Q: The target is a GLPGLI family protein from Flavobacterium: MKLLTYLFCLFALQTLYSQQVYKFDCEVIYQFYYKHKNLRDTRSYLVNSKDNSYYALKIPVGKRKYRIKLMDYNGLVANQVFKKEELEKQSVLIALFNANSYINPHKYQINNYDFQKQSDTLVDGKLFKKIKLETTNEELKKNKNIGHNLYIVDQSFNFLPTFDFATAYEIWKARKNFPNGLLTQFYMYNSKNEVVHELQFKEIVYRDFKISYFNYTPQKP

The starting binder is: MREIDGDSDWFDISKAVLKDGKAYVYAGGGIIIFNVFDEEDAVRKVKDFYNLDDEDVELLREMLRQ

A: All structures and binding changes here are computed predictions, not measurements.

Q: For binding to the target, is the binder mutant p.Ile31Met an upgrade or a downgrade?

A: Neither; a predicted sideways move. Met31 keeps the strand's backbone hydrogen bond to target Ile103 and its contact with Pro105. It adds packing against Ile103 as the binder shifts, without evident benefit, so Ile31 stays.

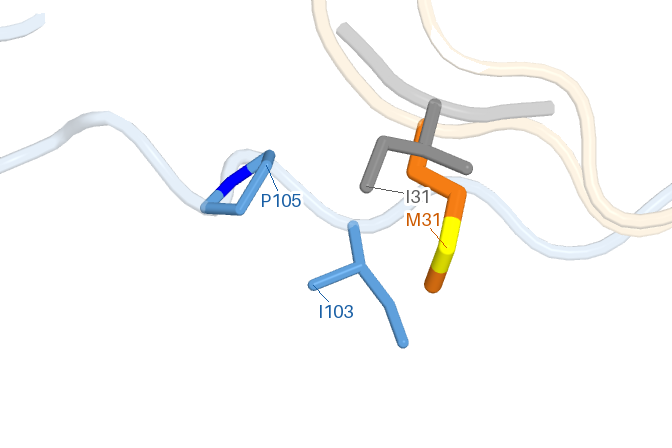
Binder p.Ile31Met beside target Ile103 and Pro105, with the old side chain gray, the new one orange and target residues blue. Each close-up shows one of several predicted models, with close polar atoms joined by dashes; a bond that most other predictions lack is treated as absent in the text.

Q: Is the effect of p.Ser8Thr on affinity enhancing, neutral or detrimental?

A: Neutral, as modelled. Neither residue makes lasting target contact from this loop position, although the binder moves and its Gly28 backbone bonds to target His106. Ser8 stays.

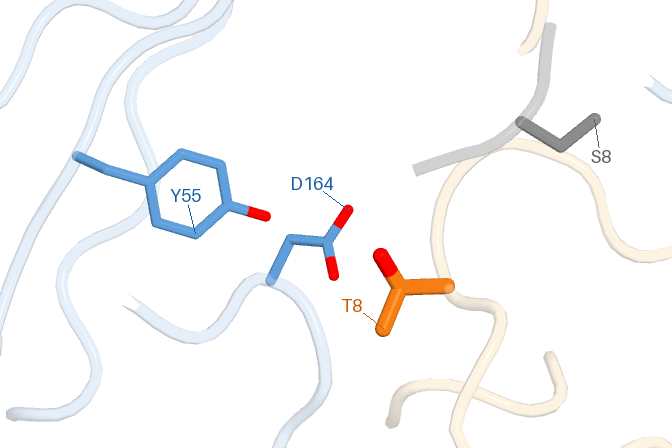
Binder p.Ser8Thr with target Tyr55 and Asp164, the old binder overlaid on the new pose.

Q: The p.Gly29Asn mutant and the best design so far bind about equally. True or false?

A: False; it is predicted to bind better, and is kept. Asn29 retains glycine's backbone hydrogen bond to target Tyr102, adds bonds to the backbones of Asp164 and Ala166, and rests against Phe165 and Ala166. Its amide probably anchors the loop where glycine has no side chain to offer.

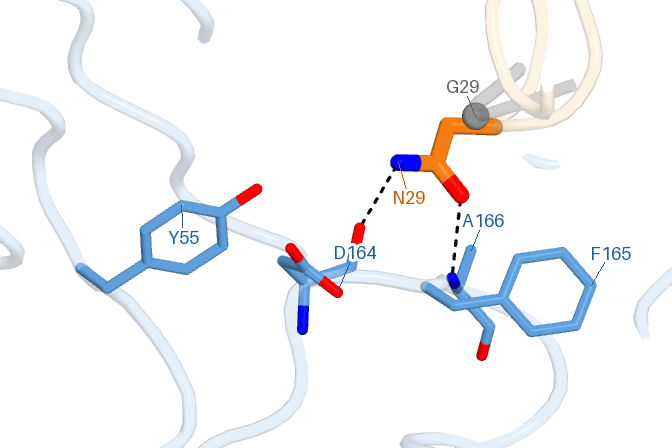
Binder p.Gly29Asn with target Tyr55, Asp164, Phe165 and Ala166.

Q: Is p.Asp48Lys with p.Asn51His an upgrade or a downgrade?

A: A predicted downgrade, so both are dropped. The binder's helical Asp48 forms a salt bridge with target Arg67 and hydrogen-bonds to Asn79; lysine only grazes them, while binder His51 newly bonds to Arg67. Placing a positive charge near arginine may be the cost, but the edits are not tested separately.

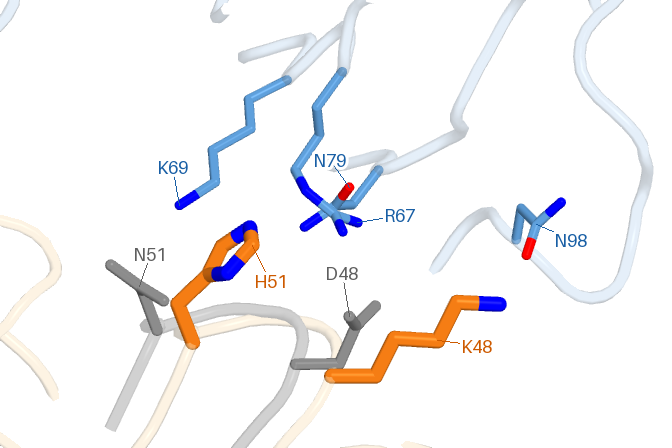
Binder p.Asp48Lys and p.Asn51His with target Arg67, Lys69, Asn79 and Asn98.

Q: How would you classify p.Asp7Glu: enhancing, neutral or detrimental?

A: Neutral in the prediction. Aspartate skims target His36, and after a shift in pose glutamate skims Phe165. Neither acid grips the target, and the binder keeps Asp7.

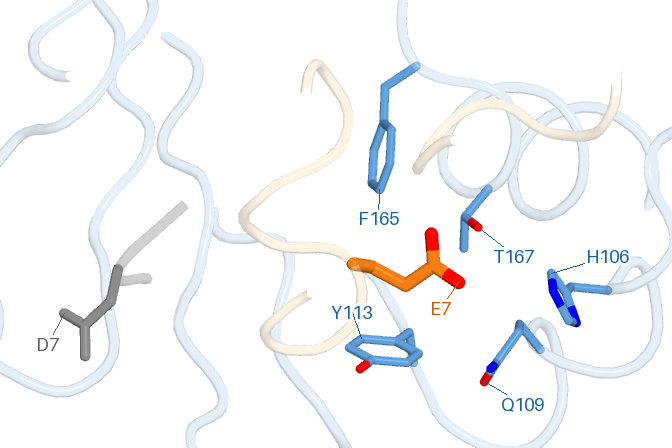
Binder p.Asp7Glu with target His106, Tyr113 and Phe165, the old binder overlaid on the new pose.

Q: True or false: p.Asp5Tyr leaves binding about the same?

A: False; predicted binding improves, and Tyr5 is carried forward. Aspartate hardly reaches target Asn145, whereas tyrosine lies against His36 and makes a backbone hydrogen bond to Lys37. The ring plausibly supplies packing surface, though the pose also changes, bringing binder Asp7 into a salt bridge with target Lys69.

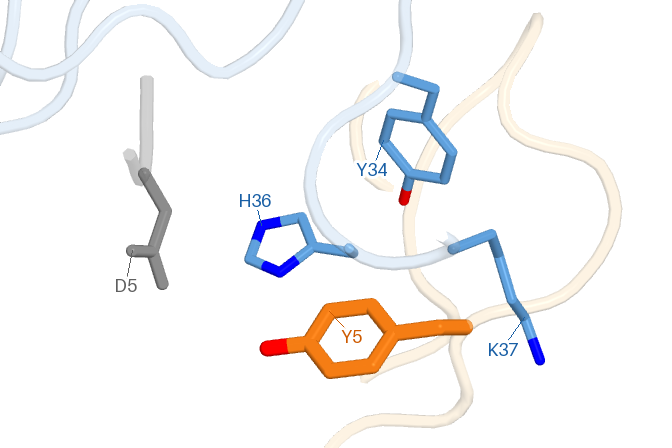
Binder p.Asp5Tyr with target Tyr34, His36 and Lys37, the old binder overlaid on the new pose.

Q: Is p.Asp9Pro an upgrade or a downgrade?

A: A computed upgrade, and it is kept. Asp9 has no stable partner in the best design so far, while proline nestles against target Tyr34, Met188 and His197. Its nonpolar ring likely suits these side chains, and may also stiffen the binder's loop.

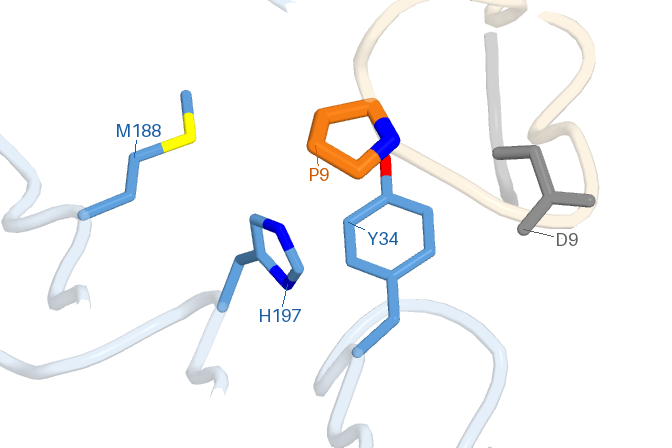
Binder p.Asp9Pro with target Tyr34, Met188 and His197, the old binder overlaid on the new pose.

Q: Is p.Asp12Glu enhancing, neutral or detrimental?

A: Neutral, by prediction. Both acids touch and hydrogen-bond to target Tyr34. The longer glutamate also bonds to target His36 without apparent reward, so the loop keeps Asp12.

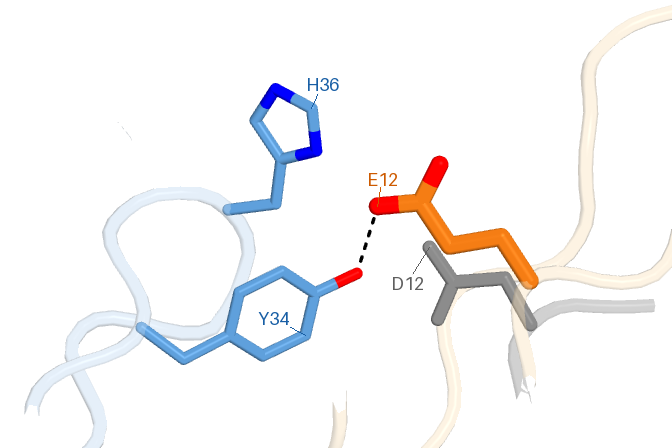
Binder p.Asp12Glu with target Tyr34 and His36.

Q: The p.Phe49Tyr mutant binds about as well as the best design so far. True or false?

A: False; it is expected to bind better, and is adopted. This helix position still leans on target Val77 and Asn79 and regains a backbone hydrogen bond to Lys69, while binder Trp10 gains contact with target Met188. A more polar side chain may suit this partly polar patch, though no contact is traced to the hydroxyl itself.

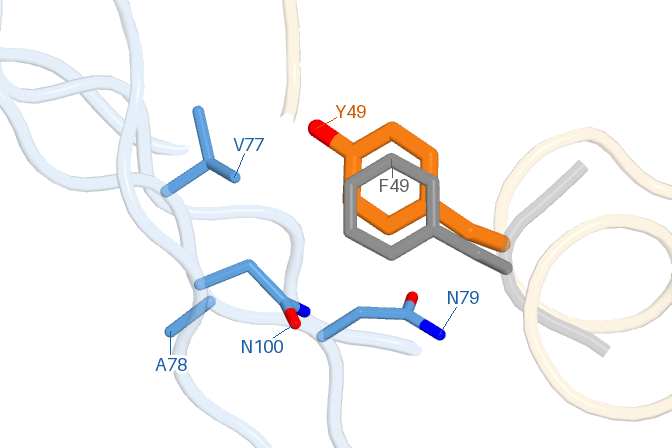
Binder p.Phe49Tyr with target Val77, Ala78, Asn79 and Asn100.

Q: Upgrade or downgrade for p.Asn51Met?

A: Neither, as modelled. Methionine lies against target Arg67, where asparagine has no lasting contact, but touching that flexible side chain seems to add little. The loop keeps Asn51.

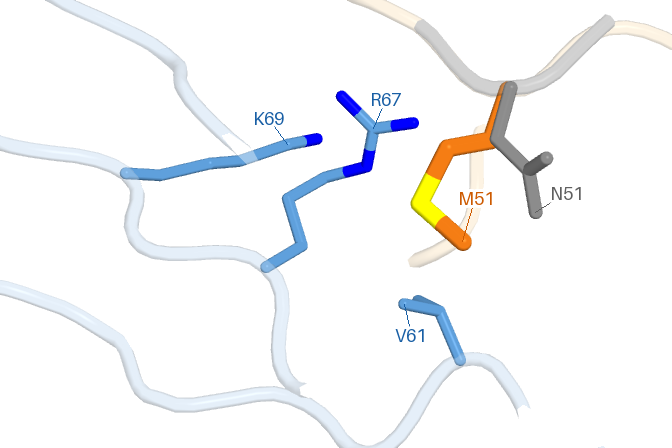
Binder p.Asn51Met with target Val61, Arg67 and Lys69.

Q: Is p.Trp10Phe enhancing, neutral or detrimental?

A: Detrimental to predicted affinity, so Trp10 stays. From its loop, tryptophan hydrogen-bonds to target Asp164 and packs against it, Phe165, Phe186 and Met188. Phenylalanine loses the bond and the Phe186 contact, suggesting that the indole's NH and larger surface matter.

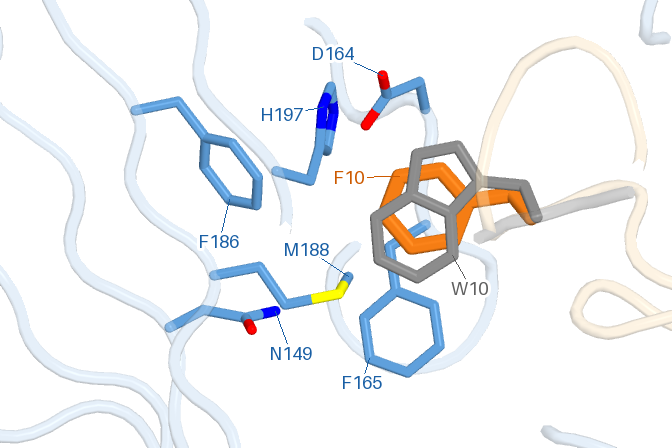
Binder p.Trp10Phe with target Asp164, Phe165, Phe186 and Met188.

Q: True or false: p.Phe11Asp with p.Gly28Ser leaves binding about equal?

A: False; modelled binding is better, and both loop edits are kept. Their own contacts don't explain it: Asp11 gives up packing against target Leu57 and only brushes Lys69, while Ser28 loses a backbone hydrogen bond to target His106. Elsewhere, binder Asp7 gains a salt bridge to target Lys37 and contact with Leu39, which may help. Neither edit can be credited alone.

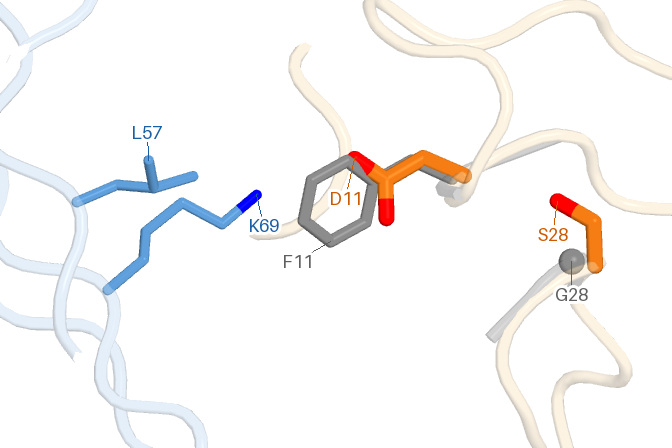
Binder p.Phe11Asp and p.Gly28Ser with target Leu57 and Lys69.

Q: Is p.Asp12Leu an upgrade or a downgrade?

A: A sideways move in the prediction. Leucine's side chain cannot hydrogen-bond to target Tyr34 and finds no other steady partner, which suggests that bond is dispensable. Asp12 stays.

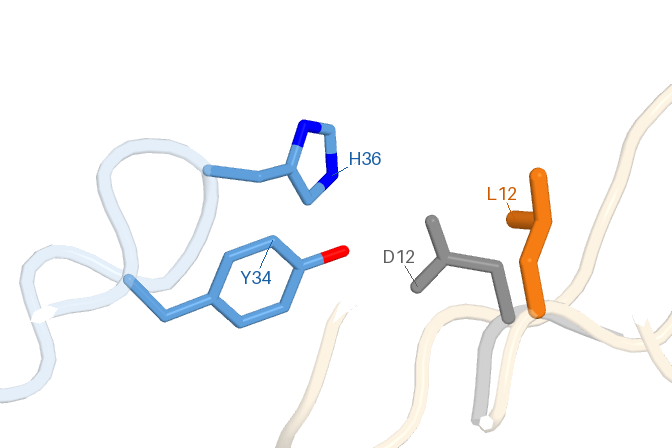
Binder p.Asp12Leu with target Tyr34 and His36.

Q: How does p.Asp12Gln rate: enhancing, neutral or detrimental?

A: Neutral, as computed, so it is not kept. Though polar, glutamine also loses the bond to target Tyr34. Target Lys37 trades its salt bridge with binder Asp7 for one with binder Asp56.

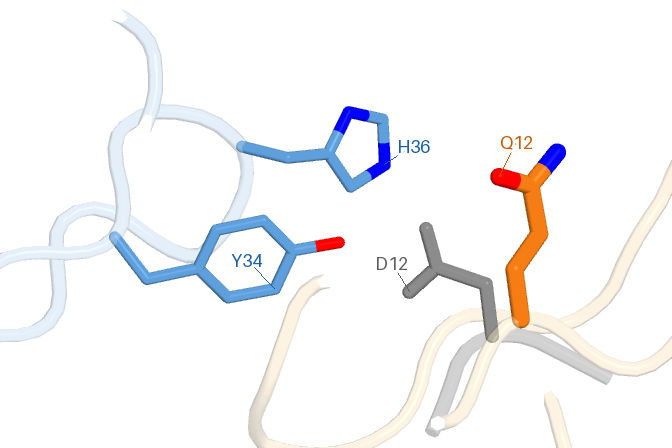
Binder p.Asp12Gln with target Tyr34 and His36.

Q: The p.Ile31Val mutant and the best design so far bind about equally. True or false?

A: True, according to the prediction, and Ile31 stays. The smaller valine preserves both the backbone pairing with target Ile103 and the packing against Pro105. As with methionine, the pairing seems indifferent to modest changes in side-chain size.

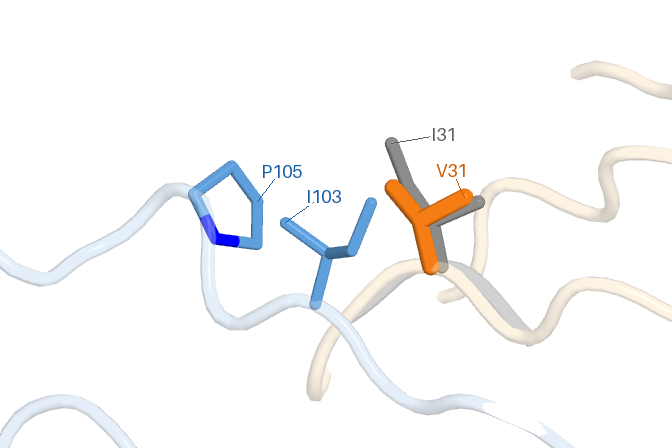
Binder p.Ile31Val with target Ile103 and Pro105.

Q: Is p.Asp12Arg an upgrade or a downgrade?

A: Neither, in the model. Arginine merely grazes target Tyr34 instead of bonding to it. Asp12 stays, but with acidic, nonpolar, amide and basic side chains faring alike, this position appears to contribute little.

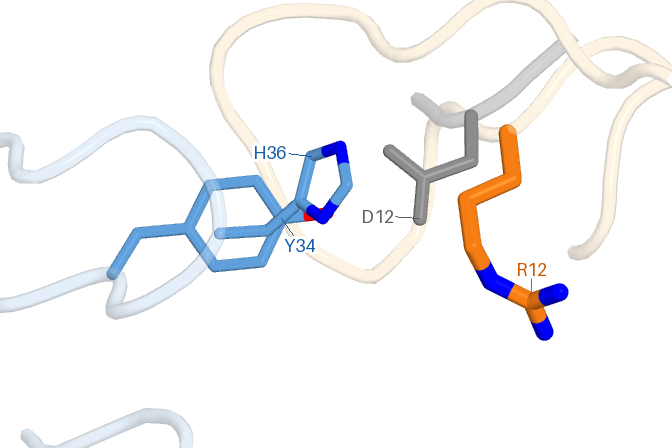
Binder p.Asp12Arg with target Tyr34 and His36.

Q: Is p.Tyr49Gln enhancing, neutral or detrimental?

A: Neutral for predicted affinity, so Tyr49 remains. Glutamine keeps the backbone hydrogen bond to target Lys69 and contact with Asn79, but stops packing against Lys69 and Val77. Since it matches tyrosine, which beats phenylalanine, polarity may matter more here than a ring.

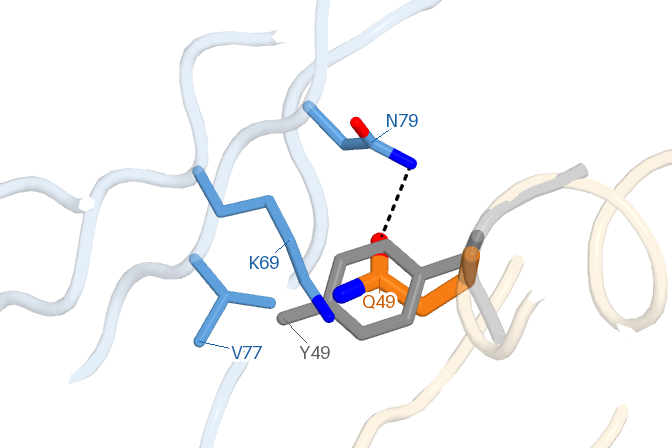
Binder p.Tyr49Gln with target Lys69, Val77 and Asn79.

Q: Which design is best overall?

A: The one combining p.Asp5Tyr, p.Asp9Pro, p.Phe11Asp, p.Gly28Ser, p.Gly29Asn and p.Phe49Tyr. It is predicted to bind far better than the start, with a confidently modelled interface: MREIYGDSPWDDISKAVLKDGKAYVYASNGIIIFNVFDEEDAVRKVKDYYNLDDEDVELLREMLRQ

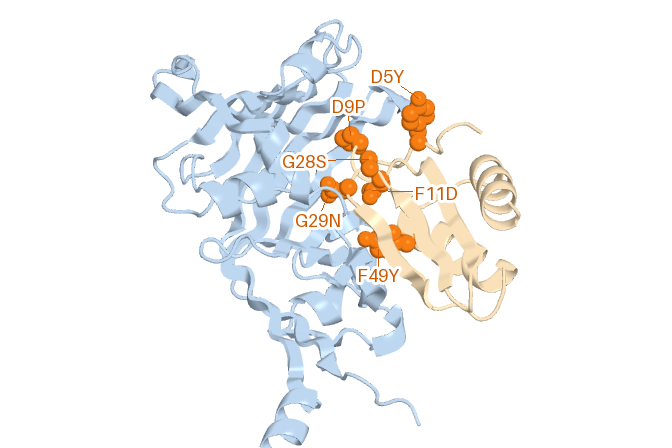
The final complex, with the target pale blue, the binder pale orange and side chains that differ from the start as orange spheres.

Q: What does this target want from a binder?

A: The predictions favor a binder loop rich in rings: Tyr5 against target His36 and Lys37, Pro9 against target Tyr34, Met188 and His197, and Trp10 bonding to target Asp164 amid nonpolar side chains. They also favor an amide at binder position 29 to reach the target backbone at Asp164 and Ala166.

Alongside, a hydrophobic binder strand, Ile31 to Phe34, pairs its backbone with target Ser101 and Ile103. On the binder's helix, the predictions favor an acid at 48 facing target Arg67, and tyrosine or glutamine at 49. Binder Asp11 and Ser28 are supported only as a pair, while positions 7, 8, 12, 31 and 51 tolerate the single edits tried.

The changes to avoid, on these predictions, are shrinking binder Trp10 to phenylalanine and combining lysine at 48 with histidine at 51.